An exposed tryptophan on a β-strand is the landmark of this site, a broad aromatic face flanked by an alanine and a serine. It belongs to a PUA domain-containing protein from Thermoprotei, and the binder set against it is a nanobody, a single antibody domain that reaches its target mainly through three loops, CDR1 to CDR3.

Target: MQIKREKPSKFELIQLKSVIAYQFGKEAVESIFKSNNSIEVSRYSTGRIRTVYINGEEALYFNPKIGLFSLSMYGASLIFPSIPKETKRIAVITEVFENYTKKTLLAPAVAWSTNDIRDGDEVFIVNENGELLALGKALLCHEEIKKIKRGKVALIKRKR

Starting binder: EVQLVESGGGLVQAGGSLRLSCAASGSISDAGPIGWYRQAPGKQRVVVASILINGILYYSNSVKGRFTISRDNAKNTVYLQMNSLKPEDTAVYYCWLPYGPPNSYWGQGTQVTVSS

Backbone model:
């Protein structure tokens, strides 16, 4: 990494907490901003936050086009145990996903999803028991996922 | 609160058939996905067959063509018809409702033993 890391300003810290609470809930904020965690950011040339580092590791990536964060697998590991089980999950059949090479999650692989999913959401791709397997971006809302027999349900962004 | 009770297990010779039932004490009639899982001694619980969120039926590769999952909403019951049984099918079979208030539910299991 060639990008300088520094502590966020007080105002930036409030903005980080607000956006994260919007996307993932207050429990995610509590997990990320524990008193013992070291918080640093890197910036785009415009001065806007680019990457959030927790304890020296990349955790969140800012997307300036939509004004929201995506997660690294490390970032997901920090928040996933703390957020409610009904939050932003698409479950897959483990046996199908183990050898899954496609970049999109197709309808026949989806076992269940949580009812809070909207098109474009950052989502946790989980096994049938709710254990984290991957990160994705929803292409359909929950009600559409319930109805679709064939086609794309989500982009697979990062696998464990 | 929903409780799931599996039944229909037993001892059967290879090539035989069994029909497992999963009866619920509460309503699951409009429920989304539900499935059958099995656990052999010393192994983890794995999926056998599932009714997916979109109504598609999933079967693990080891049981395709031999097992059939079905649901009877009037009886609040899910079935697993197991044909052409093999010794490798020996396990405790559980039904599982992964999405319901407030939590997912497992049954207590029913033993299936397939002798050679």
């Amino acid at each position: 990494m060639q990008i300088k890391r520094e502590k966020p300003s007080k105002f930036e810290l409030i903005q980080l907490k607000s956006v994260i609470a919007y996307q993932f809930g207050k429990e995610a904020v509590e997990s990320i901003f524990k008193s013992n965690n070291s918080i640093e950011v890197s910036r785009y040339s415009t001065g806007r936050i680019r990457t959030v580092y927790i304890n020296g590791e990349e955790a969140l990536y800012f997307n300036p086009k939509i004004g929201l964060f995506s997660l690294s697998m490390y970032g997901a590991s920090l928040i996933f145990p703390s957020i409610p089980k009904e939050t932003k999950r698409i479950a897959v059949i483990t046996e199908v996903f183990e050898n899954y090479t496609k970049k999109t999650l197709l309808a026949p692989a989806v076992a269940w999803s949580t009812n809070d999913i909207r098109d474009g959401d950052e989502v946790f791709i989980v096994n049938e028991n709710g254990e984290l397997l991957a990160l994705g971006k929803a292409l359909l809302c929950h009600e559409e996922i319930k109805k679709i027999k064939r086609g794309k349900v989500a982009l697979i962004k990062r696998k464990r | 609160e929903v409780q799931l009770v599996e039944s229909g297990g037993g001892l059967v010779q290879a090539g035989g058939s069994l029909r497992l039932s999963c009866a619920a004490s509460g309503s699951i009639s409009d429920a989304g996905p539900i499935g059958w899982y099995r656990q052999a001694p010393g192994k983890q619980r794995v999926v056998v067959a599932s009714i997916l969120i979109n109504g598609i039926l999933y079967y693990s590769n080891s049981v395709k063509g031999r097992f059939t999952i079905s649901r009877d909403n009037a009886k609040n019951t899910v079935y697993l018809q197991m044909n052409s049984l093999k010794p490798e099918d020996t396990a405790v079979y559980y039904c599982w409702l992964p999405y319901g208030p407030p939590n997912s539910y497992w049954g207590q299991g029913t033993q299936v033993t397939v002798s050679s």

Numbering runs sequentially along each chain shown, not by an antibody scheme.

The target's tryptophan is Trp112, between Ala111 and Ser113. In the starting model, the binder's Pro33 (CDR1), Ile53 (CDR2) and Pro98 (CDR3) all lie against it. CDR2 also reaches the target's Ile93 and Pro108 on one side and Lys146, Ile148 and Lys149 on the other. Structures and binding changes alike are computed, by a model that judges predicted interfaces; nothing here is measured, and whether any of these designs really binds is unknown. Each round makes one change to the running best, which at first is the starting design. Try to guess each result before reading on.

### Round 1: Asn54 to Trp

Binder Asn54 sits in CDR2. Its side chain hydrogen-bonds to the backbone of target Ile148, and its own backbone hydrogen-bonds to Lys149. With Trp here, computed binding goes down sharply, and the starting design stays the running best. The model finds no dependable placement for the variant, so there are no new contacts to read. Trp is much larger than Asn, and its bulk probably does not fit.

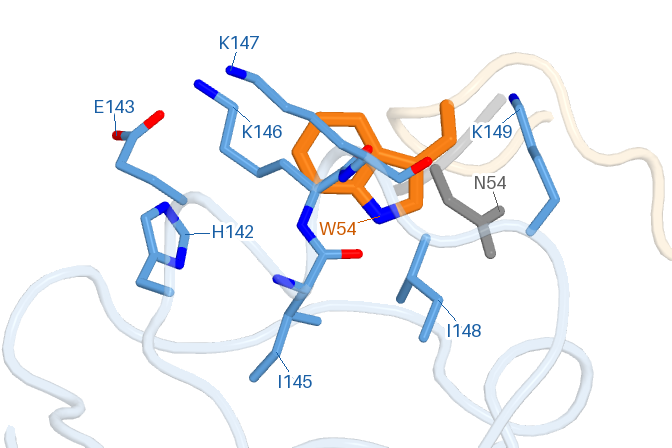
Asn54 to Trp, the variant laid onto the earlier design's pose: old side chain gray, new one orange, and target residues, including Ile148 and Lys149, blue. Each close-up shows one of several predicted models, with close polar atoms joined by dashes; the text goes by what most predictions agree on, which may be fewer bonds.

### Round 2: Tyr99 to Arg

Tyr99, in CDR3, makes only slight contact with the target's Glu86 and Asn115. Changing it to Arg leaves predicted affinity about the same, and the change is not carried forward. Arg99 has no lasting contact with the target. Arg's positive charge could in principle suit Glu86, but the model shows no such pairing; with so little contact before or after, a small effect is unsurprising.

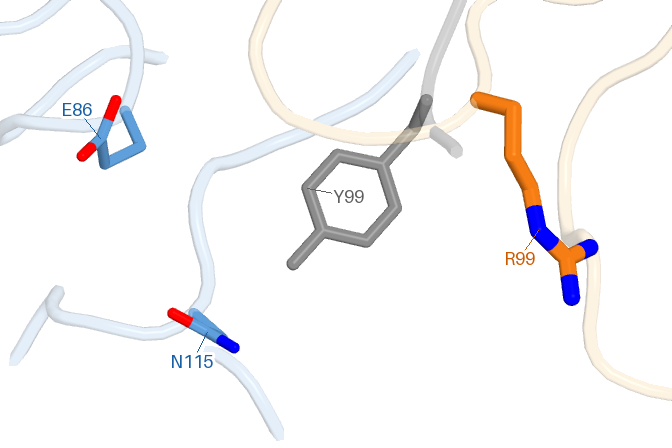
Tyr99 to Arg, with target residues Glu86 and Asn115.

### Round 3: Asn54 to Leu

This round returns to Asn54, with its side-chain bond to the Ile148 backbone and its backbone bond to Lys149. Leu is close to Asn in size but purely greasy. Predicted binding is far weaker, and the running best is unchanged. Again no reliable pose emerges. Leu's side chain cannot hydrogen-bond, so the link to Ile148 would be lost, a likely part of the cost.

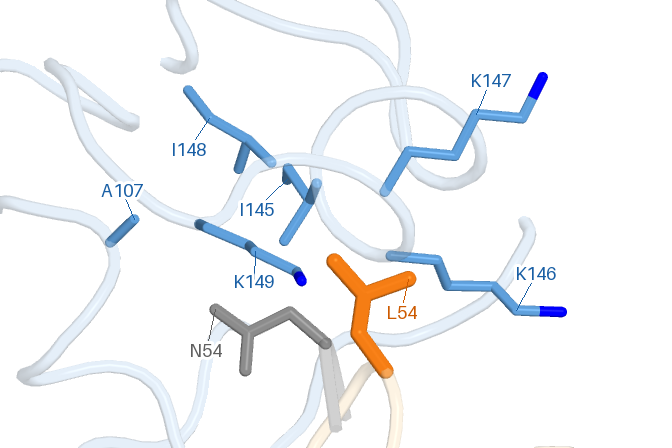
Asn54 to Leu, with target residues including Ile148 and Lys149.

### Round 4: Leu52 to Ser

Leu52, also in CDR2, rests against the target's Ile93 and Pro108, a greasy patch beside the tryptophan. Replaced by Ser, it gives a much lower predicted affinity, and Leu52 stays. The model cannot settle the variant in a trustworthy position. Ser is small and polar, so it probably gives up the apolar contact that Leu supplies.

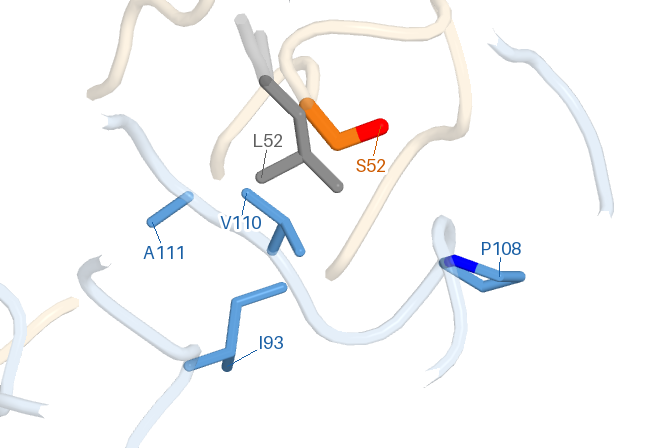
Leu52 to Ser, with target residues Ile93, Pro108, Val110 and Ala111.

### Round 5: Pro98 to Thr

Pro98 in CDR3 lies against the face of Trp112. With Thr in its place, computed binding goes down, and the running best keeps Pro98. Thr98 only grazes Trp112. Other contacts appear: the Asn54 side chain hydrogen-bonds to the backbone of Ala107, Ile56 reaches Pro108, and Pro101 meets Trp112. They evidently do not make up the difference. Proline's apolar ring is probably the better partner for an aromatic surface.

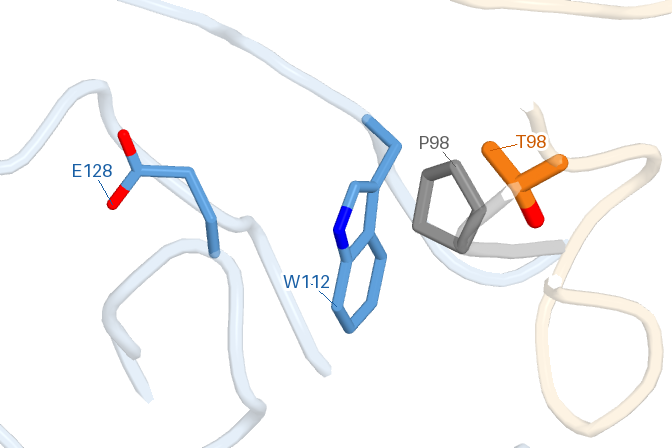
Pro98 to Thr, with target residues Trp112 and Glu128.

### Round 6: Ile53 to Gln

Ile53 is at the center of CDR2. Its backbone pairs with the backbone of target Ala111, while its side chain touches Ala111, Trp112, Ser113 and Lys146. Gln is longer and polar. Predicted binding is weaker, so Ile53 remains. The backbone pairing survives, and Gln53 even gains hydrogen bonds to Ser113, to both its backbone and its side chain. Contact with Ala111 shrinks, however, both from residue 53 and from Pro33. A polar side chain is probably costly to bury here, even with new bonds.

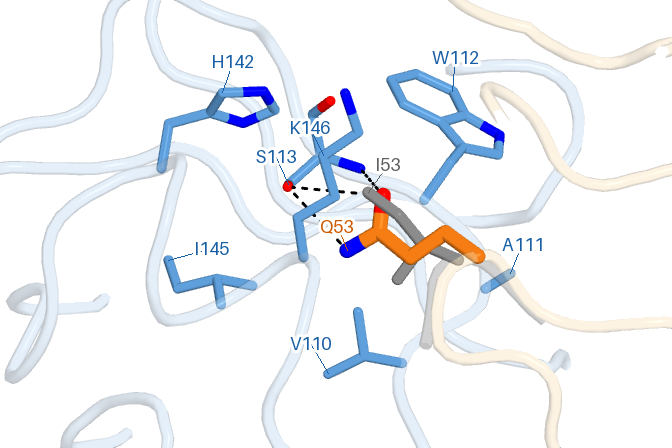
Ile53 to Gln, with target residues including Ala111, Trp112, Ser113 and Lys146.

### Round 7: Asn54 to Ser

Position 54 comes up again, still holding Ile148 through its side chain and Lys149 through its backbone. Ser is smaller than Asn but also polar. Predicted affinity is higher, and the design with Ser54 becomes the running best. Both hydrogen bonds are kept, while Pro33 loses Ala111 and Tyr37 loses its packing against Glu128. The contact list therefore does not explain the gain; it shows only that a shorter polar side chain can do the same job.

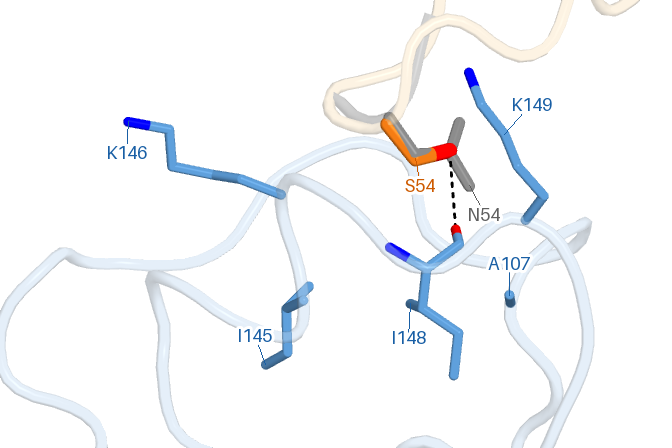
Asn54 to Ser, with target residues Ala107, Ile145, Lys146, Ile148 and Lys149.

### Round 8: Gly32 to Leu

Gly32, in CDR1, has no lasting contact with the target. Leu adds a sizeable greasy side chain. Computed binding goes up, and Leu32 joins Ser54 in the running best. Yet Leu32 makes no lasting contact either, so the contacts leave this gain unexplained.

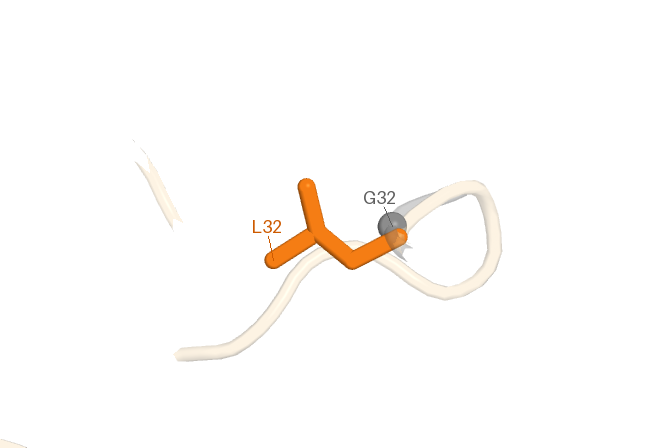
Gly32 to Leu; no target residue is close enough to be drawn.

### Round 9: Tyr105 to Trp

Tyr105, near the end of CDR3, is also out of the target's reach. Trp is a larger aromatic. The model predicts weaker binding, and Tyr105 is retained. Trp105 does not meet the target, so any effect must be indirect, and the contacts do not say how it arises.

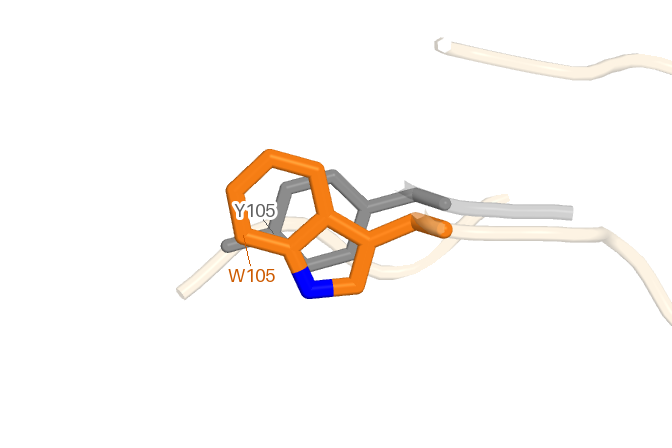
Tyr105 to Trp; no target residue is close enough to be drawn.

### Round 10: Gly55 to Arg

Gly55 lies in CDR2 between Ser54 and Ile56, with a light touch on target Lys149. Arg brings length and positive charge. Predicted affinity is far lower, and the running best does not change. No dependable pose is found. Placing a bulky positive side chain beside a positively charged lysine is a plausible cause.

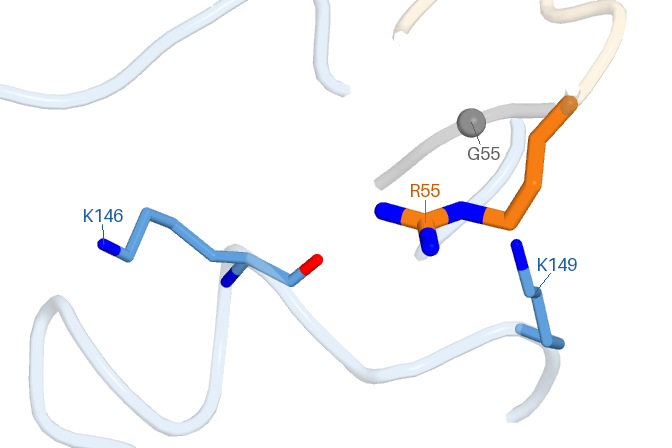
Gly55 to Arg, the variant laid onto the earlier design's pose, with target residues Lys146 and Lys149.

### Round 11: Tyr99 to Phe

In the current running best, Tyr99 lies against Trp112 and Thr114, a firmer contact than it had at the start. Phe keeps the ring and drops only the hydroxyl. Even so, predicted binding is weaker, and Tyr99 stays. Phe99 has no lasting contact with the target. The lost hydroxyl may have helped position the ring, though the contacts show no bond that it made.

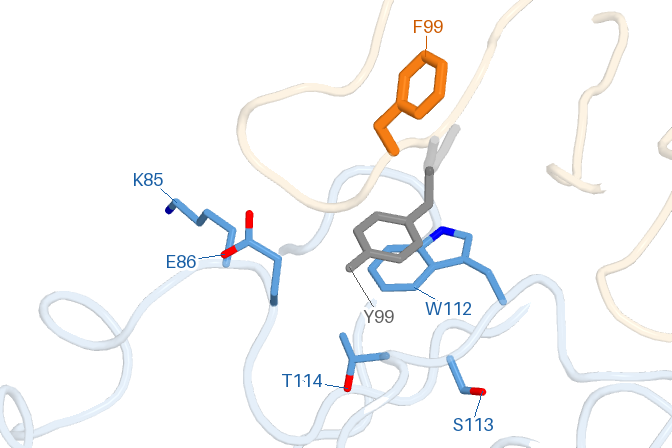
Tyr99 to Phe, with target residues Lys85, Glu86, Trp112, Ser113 and Thr114.

### Round 12: Ser54 to Tyr

Ser54 now holds the Ile148 backbone with its side chain and Lys149 with its backbone. Tyr also carries a hydroxyl, but on a large ring. Computed binding falls steeply, and Ser54 is kept. The binder settles in a different pose, where Tyr54 has only a faint contact with target Ala21. Being able to hydrogen-bond is not enough; the ring is probably too big for this spot.

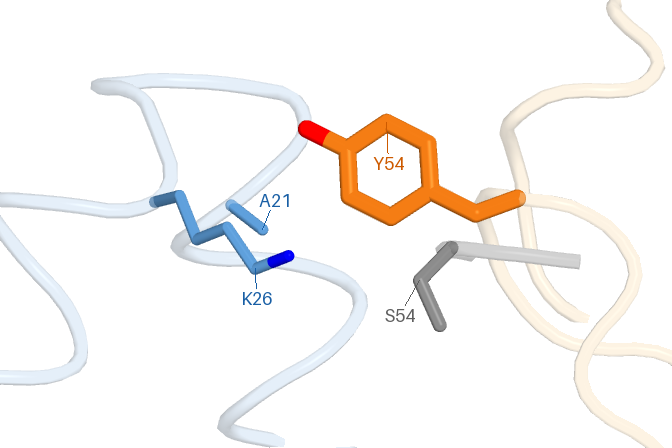
Ser54 to Tyr, the old binder laid onto the new pose, with target residues Ala21 and Lys26.

### Round 13: Ile56 to Asp

Ile56 in CDR2 covers target Ala107 and the side of Lys149. Asp is shorter and negatively charged, which might seem to suit the lysine. Predicted affinity drops a long way, and Ile56 remains. No reliable pose results. The possible attraction to Lys149 probably cannot repay the loss of a greasy side chain.

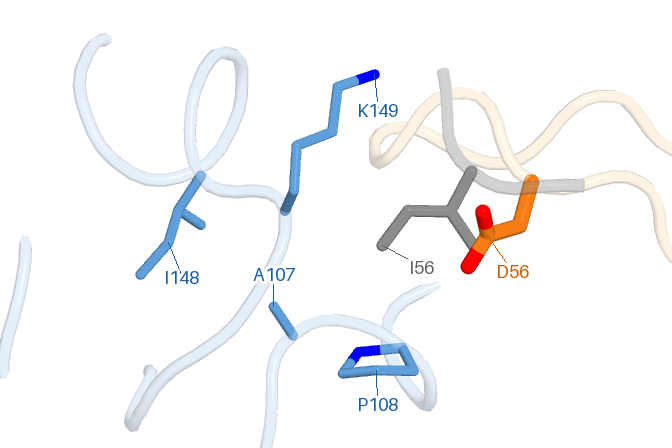
Ile56 to Asp, with target residues Ala107, Pro108, Ile148 and Lys149.

### Round 14: Ile56 to Tyr

The same Ile56, against Ala107 and Lys149, is now changed to a large aromatic. Predicted binding is weaker, and the running best is again unchanged. Tyr56 moves onto Pro108. Val47 gains Glu128, Ile53 gains Val110, and Tyr37 exchanges a side-chain bond to Glu128 for one to its backbone. Ser54, however, loses its bond to the Ile148 backbone. Tyr's extra size probably disturbs this neighboring anchor.

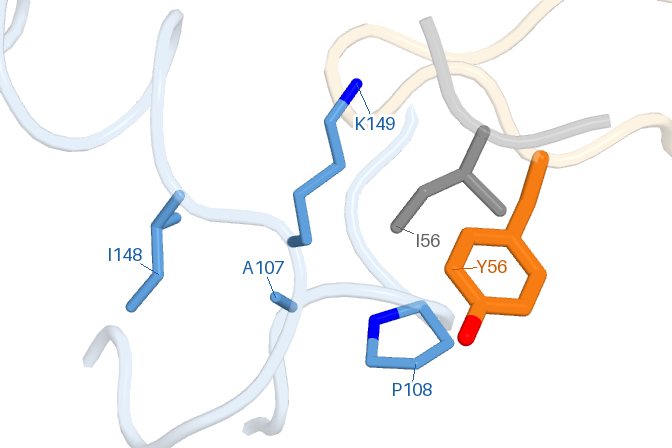
Ile56 to Tyr, with target residues Ala107, Pro108, Ile148 and Lys149.

### Round 15: Pro33 to Ala

Pro33, in CDR1, rests on Trp112. Ala is smaller and offers less surface. Computed binding goes up, and Ala33 joins Leu32 and Ser54 in the running best. Ala33 itself only brushes Ala111, but Leu32 now reaches Trp112, Trp96 reaches Ala111 and Val47 reaches Ile93. In exchange, Tyr58 loses Ile93 and its bond to Glu95, and Tyr99 leaves Trp112. The smaller residue may make room for its neighbors to come closer.

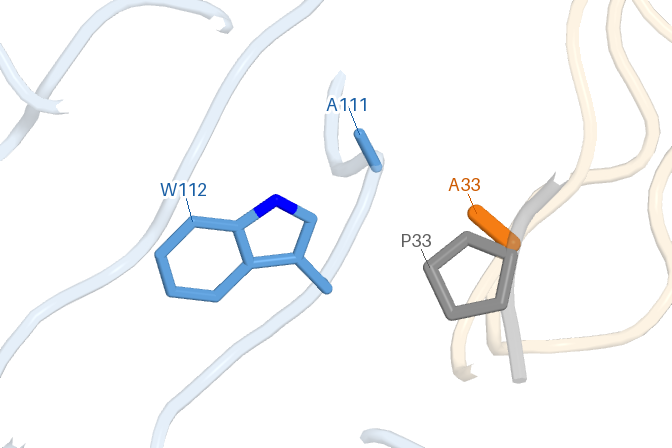
Pro33 to Ala, with target residues Ala111 and Trp112.

### Round 16: Ile53 to Phe

Ile53 still pairs with the Ala111 backbone and touches Ala111, Trp112 and Lys146. Phe is greasy too, but bulkier and aromatic. Predicted binding is much weaker, and Ile53 stays. Phe53 keeps the pairing and all those contacts, and adds Ser113 and Ile145, while Trp96 loses Ala111. More contact does not mean a better predicted fit; Phe may simply be too large here.

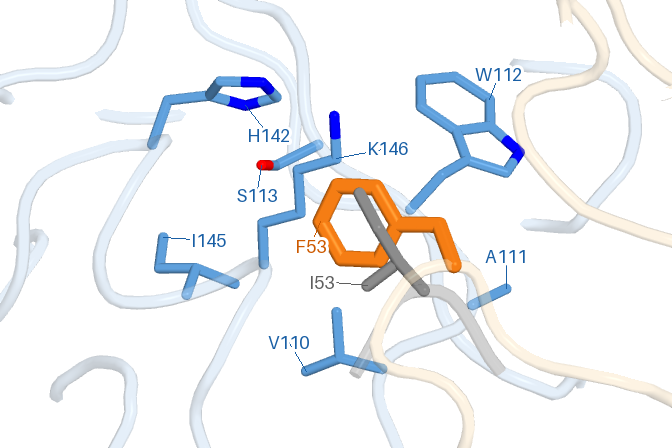
Ile53 to Phe, with target residues including Ala111, Trp112, Ser113, Ile145 and Lys146.

### The resulting design

The overall best is the running best from round 15, with Leu32, Ala33 and Ser54. Its predicted affinity is far higher than the starting design's, though confidence in the modeled interface is only moderate.

Final binder: EVQLVESGGGLVQAGGSLRLSCAASGSISDALAIGWYRQAPGKQRVVVASILISGILYYSNSVKGRFTISRDNAKNTVYLQMNSLKPEDTAVYYCWLPYGPPNSYWGQGTQVTVSS

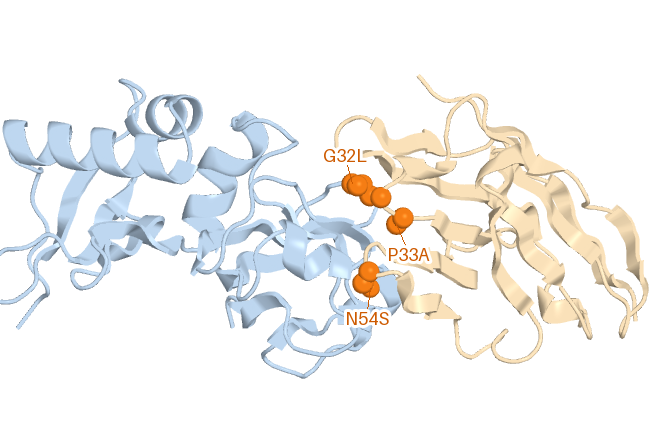
The whole final complex, target pale blue and binder pale orange, with the side chains that differ from the start as orange spheres.

### What this target wants from a binder

The predictions favor a compact, mostly greasy CDR2. Position 53 does best with Ile, which lies along Ala111 and Trp112; polar Gln weakens predicted binding and larger Phe weakens it more. Position 52 favors Leu against Ile93 and Pro108, at least over Ser. Position 56 favors Ile over both charged Asp and bulky Tyr. Position 54 needs a side chain that is small and polar, to hold the Ile148 backbone: Ser is predicted better than Asn, while Leu, Trp and Tyr all do far worse. Gly55 should not become Arg, so near Lys149.

Around Trp112, Pro98 is preferred to Thr. Ala33 is preferred to Pro, in a design that already has Leu32, and Leu32 to Gly, though its benefit appeared before it touched the target. Tyr99 is preferred to Phe, yet Arg was about equal to Tyr in the starting design, so that lesson is tentative. Tyr105 is preferred to Trp for reasons the contacts do not show.

What to avoid, then, is bulk or charge forced into CDR2, and polar groups where the target offers a greasy surface. Above all, new contacts should not be taken as proof of improvement: Gln53 and Phe53 both gained some, and both were predicted to bind less well.